The target was an acyl carrier protein from Propionibacteriales, and the sequence used may be one domain of it: MTGNSRQLIALLRAVARLALPAADQEAYLAGIGVGDLADELALDLEDAPQLGVQLGLTQAELDLLTTIDQHLEQMSGPGNEKLWRGPALHTDERWAEVRQLARQFLFLQGQ
The binder was a nanobody, numbered sequentially like the target, and its starting sequence served as the first reference: QVQLVESGGGLVQPGRSLRLSCAASGYTGTFKYMAWYRQAPGKQRELVASIKISGYTEYADSVKGRFTISRDNGKNTVYLQMNSLKPEDTAVYYCNVKSGEYWGQGTQVTVSS

Computed backbone of the complex, before any changes:
């Protein structure tokens, strides 16, 4: 159980970073030395859907993780490089949507 | 189970090109980091190129301008286009996802006259 508890905490911290207000996301990125490259907000969620299954999360929680993953994937690709820089965290609706989904996941976990 | 399968290696003459592909199966999410590493006999495995979900790329100095990493959105597939190949590019090339956690079996690239 200790390993599962550590994994759950890591998952919750990764989702919490996606839920932060944009200014706090920028402070986090600067504090870990990546400038304003927002990729780091997504990297900690790389295996979240599989980890969620291993941890026995509810279907509602798993669906939110899958939806967040799909949004991040749709935000990638040619021509979207600026979306992953600090200014876009403040201005682009896709980050606001990811933030809202992350907050919904955390709400379910708090129940 | 996650499985990574590399393809596209082979024997080529110096100056020629090869395109490596790595396809992932058994994974339901989207990889946020994908990379190519290589290992020549007697040497440590080294990063060749990486690409993040943003499209941000990094390259080893020895391959800059000759190699291009790319990914296919929605297919969890990463590519390495290798142009102007040199004998020193000879190695087993490995696909890596999740920063060293998942590795393919490798594909041999041999550049020789």
């Amino acid at each position: 159980m200790t390993g599962n508890s550590r994994q759950l905490i890591a998952l919750l911290r990764a989702v919490a970073r996606l839920a932060l207000p944009a200014a706090d996301q920028e402070a986090y990125l600067a504090g870990i030395g990546v400038g304003d490259l927002a990729d780091e907000l997504a990297l900690d969620l790389e295996d979240a859907p599989q980890l969620g299954v291993q941890l026995g999360l509810t279907q509602a929680e798993l669906d939110l993780l899958t939806t967040i993953d799909q949004h991040l994937e749709q935000m990638s690709g040619p021509g979207n490089e600026k979306l992953w820089r600090g200014p876009a965290l403040h201005t682009d609706e896709r980050w606001a949507e990811v933030r809202q989904l992350a907050r919904q996941f955390l709400f379910l976990q708090g129940q | 189970q996650v499985q990574l399968v590399e393809s596209g290696g082979g024997l080529v003459q110096p100056g020629r090109s090869l395109r490596l592909s790595c396809a992932a199966s058994g994974y339901t999410g989207t990889f946020k980091y994908m990379a190519w590493y290589r290992q020549a006999p007697g040497k440590q495995r080294e990063l060749v190129a990486s690409i993040k979900i943003s499209g941000y790329t990094e390259y080893a100095d020895s391959v800059k301008g000759r190699f291009t990493i790319s990914r296919d959105n929605g297919k969890n597939t990463v590519y390495l286009q290798m142009n102007s190949l040199k004998p020193e590019d000879t190695a087993v090339y490995y696909c890596n996802v999740k920063s060293g956690e998942y590795w393919g079996q490798g594909t041999q690239v041999t550049v020789s006259s």
Structures and changes in binding alike were computed with a structure prediction model; nothing was measured in the laboratory.

The first mutant carried K98S, in CDR3 of the nanobody. Predicted affinity was essentially unchanged, so the starting design remained the reference. In the reference, the K98 side chain lay against the target's E46 and D47 and formed a salt bridge with D47. S98 gave up that charge pair but formed side-chain hydrogen bonds to both E46 and D47, along with a backbone hydrogen bond to E46. These new polar contacts may have offset the lost salt bridge, since a serine hydroxyl can also pair with acidic side chains.

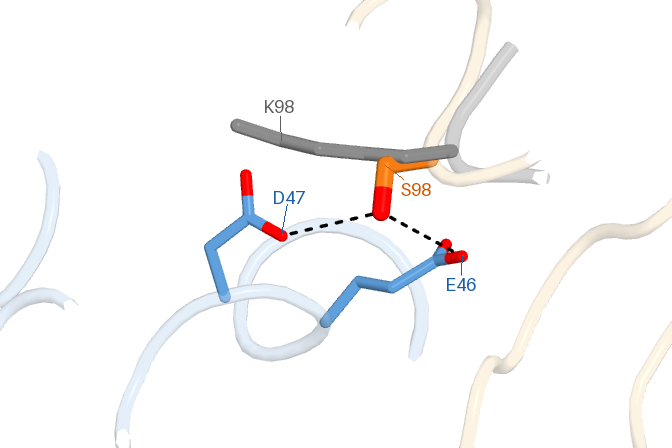
Close-up of K98S with target residues E46 and D47; the old side chain is gray, the new one orange and the target's residues blue. In every panel, a dashed line is a polar contact in that particular model; only those that persist from model to model count as bonds in the text.

The second mutant, K32I, changed a CDR1 residue. It was predicted to weaken binding, and the starting design stayed the reference. K32 had rested on the target's A42, L43 and E46, formed a backbone hydrogen bond to E46 and made a salt bridge with D69. I32 kept the backbone bond and the neighbors, and also touched D39, but it had nothing to offer D69. The likely reason for the decline is that isoleucine, being uncharged and nonpolar, left this acidic residue without a partner.

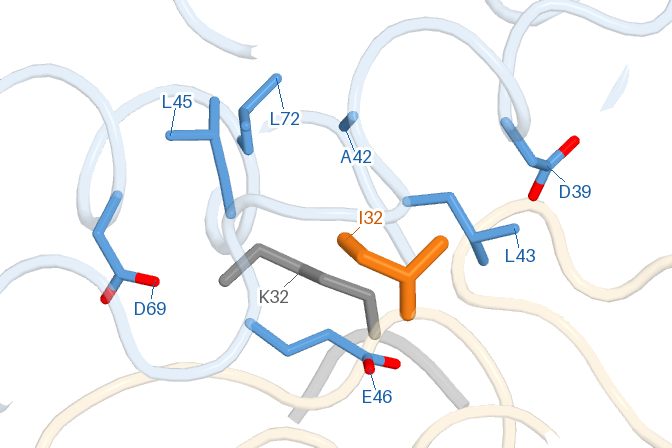
Close-up of K32I with target residues D39, A42, L43, L45, E46, D69 and L72.

Two neighboring CDR2 mutations, I53Y and S54F, were made together in the next mutant. It came out far behind the reference in the prediction and was not carried forward. I53 had sat against L72, S76 and W84 of the target, while S54 had touched W84 and hydrogen-bonded to D39 through both its backbone and its side chain. The mutant's modelled placement was too uncertain for its new contacts to be read. Both replacements are much larger than the residues they replaced, so crowding is a possible cause, but the two mutations cannot be separated.

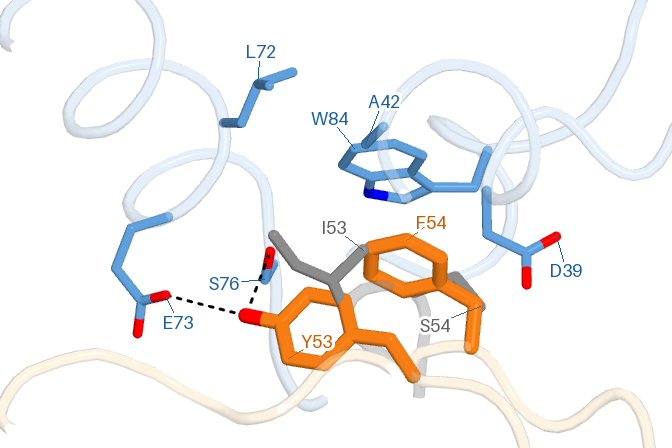
Close-up of I53Y and S54F with target residues D39, A42, L72, E73, S76 and W84.

T30H and K32H, both in CDR1, were combined in the fourth mutant, which was expected to be a weaker binder than the reference; the starting design was retained. H30 reproduced the contacts of T30: backbone and side-chain hydrogen bonds to the target's D69, and packing against E73. The visible differences were at position 32. H32 kept its contacts with A42 and E46 and its backbone bond to E46, exchanged L43 for L45, and gained a side-chain hydrogen bond to the backbone of A42, but the salt bridge with D69 was gone. A backbone hydrogen bond from the binder's Y33 to E46 was lost as well. Histidine is mostly neutral near physiological pH, which may make it a poorer partner than lysine for D69, although the paired mutation leaves this unproven.

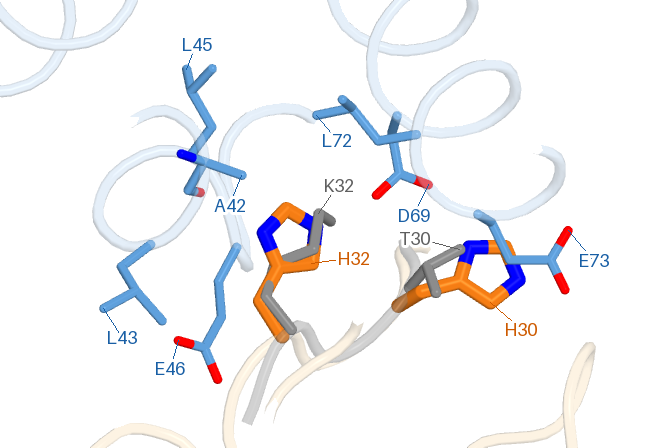
Close-up of T30H and K32H with target residues A42, L43, L45, E46, D69, L72 and E73.

The next mutant joined K52Y in CDR2 to V97R in CDR3. It was predicted to strengthen binding, and it became the new reference. K52 had touched only D39 of the target; Y52 lay against L37, D39 and L43. V97 had made no steady contact, whereas R97 packed on E46 and formed a salt bridge with D47. Some contacts disappeared: Y27 no longer rested on D47, Y33 lost its backbone hydrogen bond to E46, and K98 moved off E46. The gain is consistent with an aromatic ring meeting nonpolar residues and a positive charge meeting acidic ones, but the share owed to each mutation is unknown.

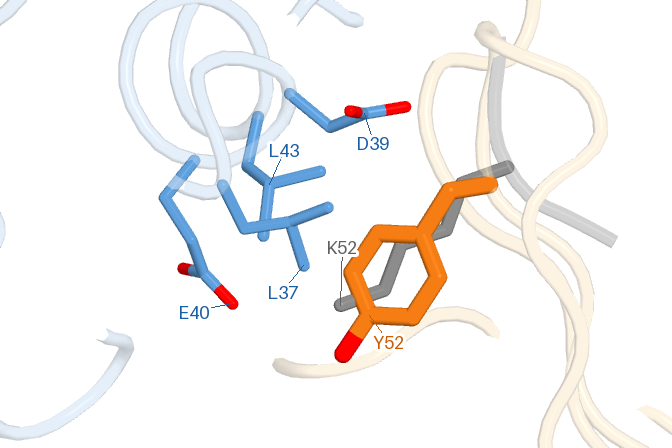
Close-up of K52Y with target residues L37, D39, E40 and L43.

Y27F and Y33N, both in CDR1, were then added to this improved reference. Predicted affinity decreased, and the pair was dropped. The Y27 side chain had hydrogen-bonded to the backbone of the target's E46 while packing on E46 and Q50. F27 kept the packing but lost the bond, as expected of a side chain without a hydroxyl. Y33 had made only slight contact with L43 and E46, and N33 rested on L43 alone. The missing hydrogen bond is a plausible contributor, though the N33 change may also have mattered.

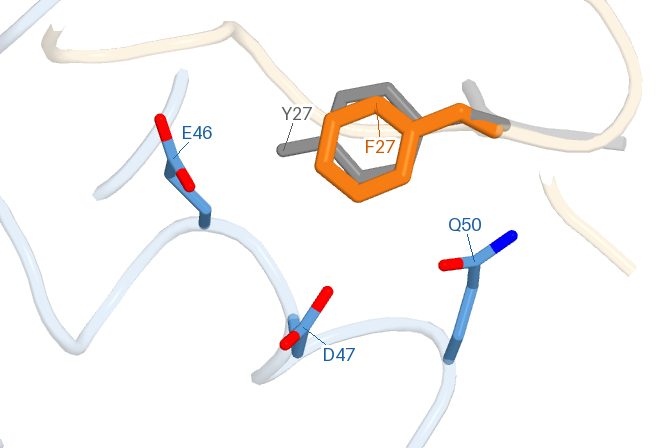
Close-up of Y27F with target residues E46, D47 and Q50.

K32Y returned to position 32 as a single mutation. The mutant came out ahead in the prediction and replaced the reference. In this background K32 had packed on the target's A42, L43 and E46 and held a salt bridge with D69. Y32 kept those three neighbors, added L45 and L72, and reached D69 through a side-chain hydrogen bond. Y27 also gained a hydrogen bond to D47. Tyrosine seems to suit this mixed site because its ring can cover nonpolar residues while its hydroxyl still serves the acid.

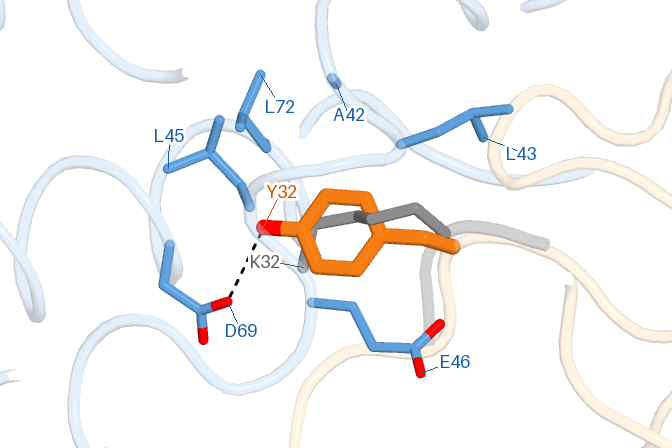
Close-up of K32Y with target residues A42, L43, L45, E46, D69 and L72.

Y32L tested the same position in the new reference. It was predicted to weaken binding by a large margin, so Y32 was kept. L32 still lay against A42, L43, L45 and E46 of the target, and even gained a backbone hydrogen bond to E46, but it lost L72 and the hydrogen bond to D69. Leucine is nonpolar and lacks an aromatic ring, so it probably could not replace both roles of tyrosine.

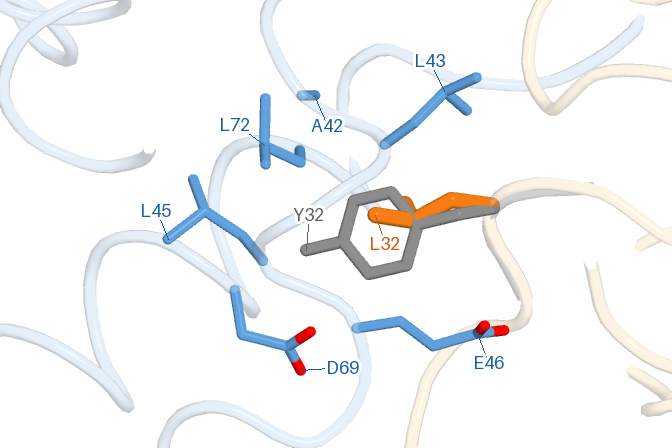
Close-up of Y32L with target residues A42, L43, L45, E46, D69 and L72.

Two other CDR1 mutations, F31M and Y33W, came next. Together they were expected to give a stronger binder, and the double mutant became the reference. F31 had made no steady contact with the target, and M31 only grazed E46. Y33 had touched L43 and E46 lightly, whereas W33 packed on L43. Around them, Y32 gained a backbone hydrogen bond to E46, and K98 gained both a salt bridge with D44 and a backbone hydrogen bond to E46. I53 lost its contact with D39, and R97 its packing on E46. Tryptophan's large nonpolar surface may have helped against L43, but the two mutations were not tested apart.

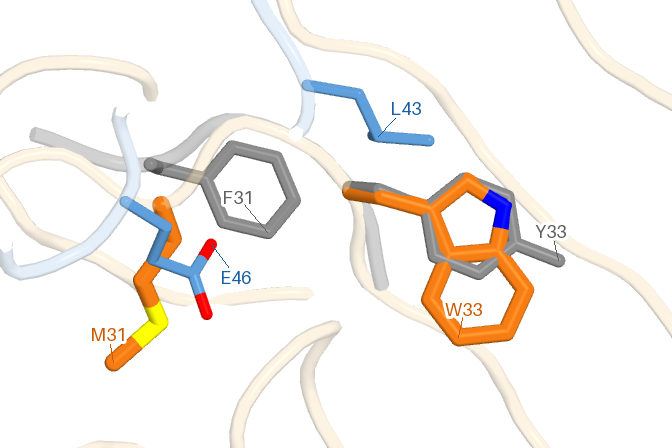
Close-up of F31M and Y33W with target residues L43 and E46.

With Y32Q, the reference was changed at position 32 alone. Predicted affinity decreased sharply, and the mutation was discarded. Q32 kept A42, L43 and E46 of the target and the backbone hydrogen bond to E46, but lost L45, L72 and the bond to D69. K98 also lost its salt bridge with D44 and its backbone bond to E46, and S99 lost a side-chain hydrogen bond to E46. Glutamine is polar but has no ring, which probably makes it a poor cover for the nonpolar part of this site.

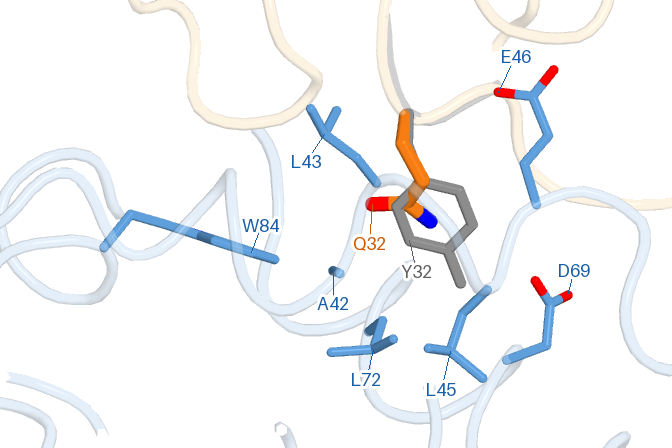
Close-up of Y32Q with target residues A42, L43, L45, E46, D69, L72 and W84.

The following mutant paired Y32H in CDR1 with I53Q in CDR2. It came out far behind in the prediction, and the reference stood. H32 still touched A42, L43, E46 and L72 of the target, but lost L45, the hydrogen bond to D69 and the backbone bond to E46. Q53 gained hydrogen bonds to E73 and S76 and kept its packing on S76, yet no longer covered W84. S99 also lost its packing on E46 and its backbone bond there, and K98 lost its own backbone bond to E46. Replacing a nonpolar side chain with a polar one beside W84 may have contributed, but the two mutations cannot be weighed separately.

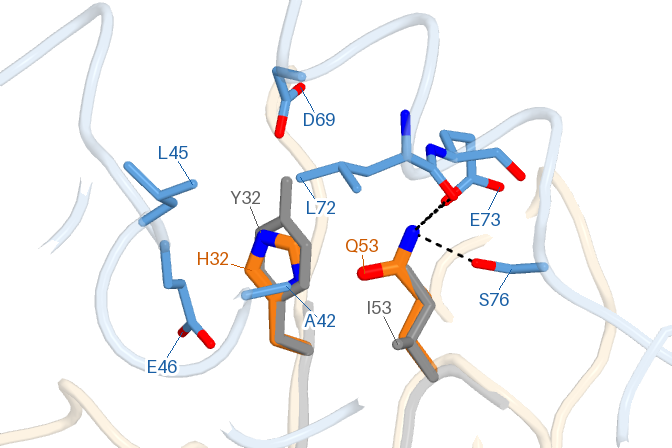
Close-up of Y32H and I53Q with target residues A42, L45, E46, D69, L72, E73 and S76.

Y52H and I53V, both in CDR2, were combined next. This mutant was predicted to weaken binding and was not adopted. Y52 had rested on L37, D39, E40 and L43 of the target and hydrogen-bonded to E40; H52 retained only L37 and D39. I53 had packed on S76 and W84, and V53 kept W84 alone. Both new side chains are smaller, which fits the reduced coverage, though either could account for the decline.

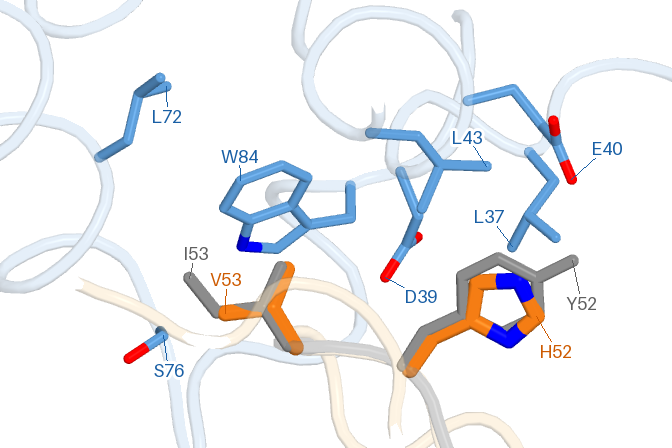
Close-up of Y52H and I53V with target residues L37, D39, E40, L43, L72, S76 and W84.

R97Q, a single CDR3 mutation, was expected to produce a much weaker binder, and R97 was retained. R97 had formed salt bridges with both E46 and D47 of the target. Q97 hydrogen-bonded to E46 and packed on it but lost D47. Y32 lost its backbone hydrogen bond to E46, and S99 lost both its backbone and side-chain bonds to the same residue. The simplest inference is that neutral glutamine could not replace the positive charge facing two acids.

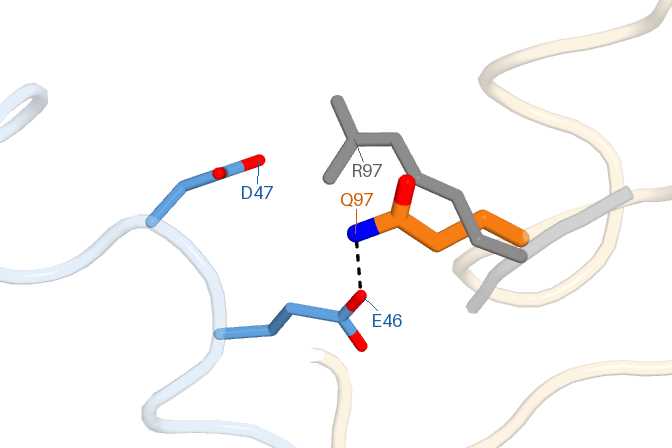
Close-up of R97Q with target residues E46 and D47.

Y56M in CDR2 and S99G in CDR3 formed the next mutant. Its predicted affinity fell below that of the reference, which was kept. M56 still packed on the target's L37, as Y56 had. G99, by contrast, made no steady contact, whereas S99 had packed on E46 and hydrogen-bonded to it through backbone and side chain. K98 lost its backbone bond to E46 too. Glycine has no side chain with which to replace the serine's, so S99G is the more visible loss, but a cost from Y56M cannot be excluded.

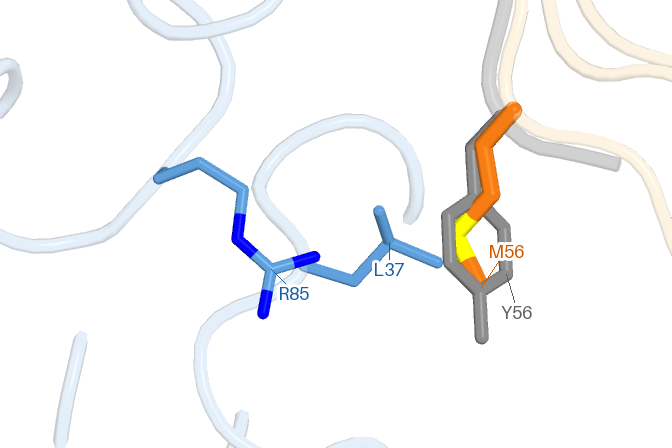
Close-up of Y56M with target residues L37 and R85.

T30D in CDR1 was then combined with R97F in CDR3. The mutant was predicted to bind far more weakly and was rejected. T30 had hydrogen-bonded to D69 of the target and packed on E73; D30 sat near both acids with the same negative charge. F97 only brushed E46, and the salt bridges of R97 were gone. K98 also lost its salt bridge with D44, and S99 its side-chain bond to E46, while Y27 gained a hydrogen bond to the backbone of D47. Charge repulsion at position 30 and lost charge pairing at position 97 would both be unfavorable, and the result does not divide them.

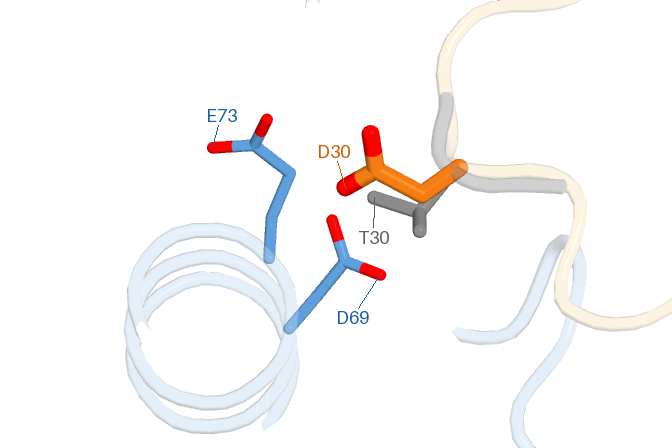
Close-up of T30D with target residues D69 and E73.

The last mutant combined T30P with R97L, at the same two positions. It, too, came out behind in the prediction, though by less than the mutant before it, and the reference was unchanged. P30 packed on D69 and E73 of the target but lost the hydrogen bond to D69. L97 barely met E46 and formed no salt bridge. Y27 lost its hydrogen bond to D47, Y32 its backbone bond to E46 and S99 its side-chain bond to E46, while Y102 gained a hydrogen bond to D47. Neither proline nor leucine has a side chain that can replace the polar contacts lost, which fits the decline without assigning it to one mutation.

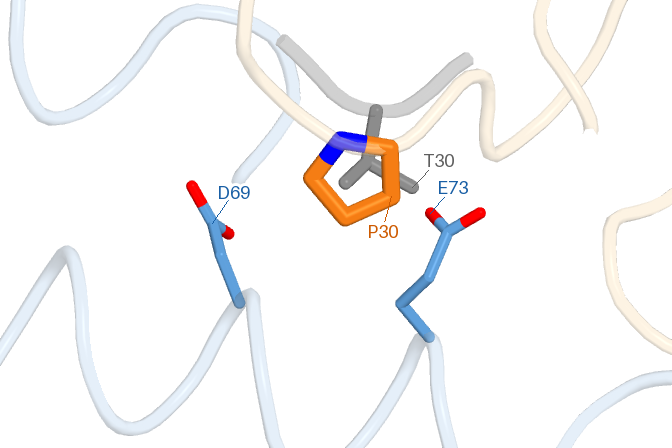
Close-up of T30P with target residues D69 and E73.

The best design overall was therefore the mutant that added F31M and Y33W, which also carried K52Y, V97R and K32Y; it was predicted to bind far more strongly than the starting design: QVQLVESGGGLVQPGRSLRLSCAASGYTGTMYWMAWYRQAPGKQRELVASIYISGYTEYADSVKGRFTISRDNGKNTVYLQMNSLKPEDTAVYYCNRKSGEYWGQGTQVTVSS

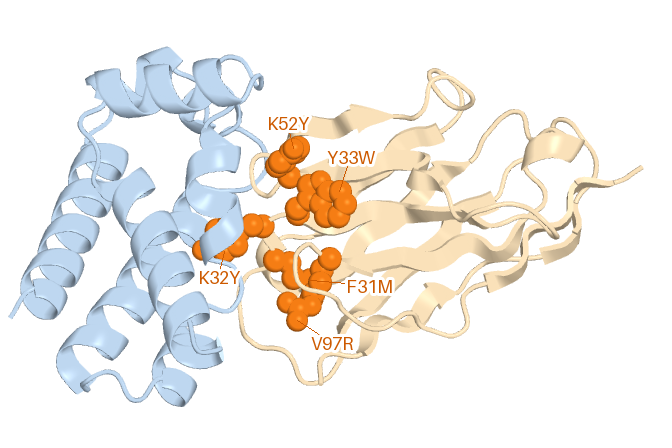
The whole final complex, with the target in pale blue, the binder in pale orange and the side chains that differ from the start as orange spheres.

Taken together, the predictions favored a binder that covers the target's nonpolar residues while answering the acidic ones around them. Binder position 32 had the clearest support: tyrosine surpassed lysine, and leucine and glutamine were each much worse when tested alone. An aromatic side chain that can also hydrogen-bond to D69 is favored there. At position 97, arginine facing E46 and D47 is favored; glutamine alone was costly, and phenylalanine and leucine also fell behind, though alongside changes at position 30.

The remaining lessons are less certain because mutations came together. Tyrosine at position 52, covering L37 and L43, and tryptophan at position 33, against L43, both arrived in improved pairs. At position 53, isoleucine near S76 and W84 outperformed every mutant containing tyrosine, glutamine or valine, so a medium-sized nonpolar side chain seems the safest choice. Small polar residues at 54 and 99 are worth keeping for their bonds to D39 and E46, as is threonine at 30 near D69 and E73. Position 98 appeared tolerant, but serine was tried there only in the starting design, before K98 paired with D44. The predictions advise against negative charge near D69 and E73, loss of the positive charge at 97, and side chains at 32 that provide only nonpolar contact or only polarity.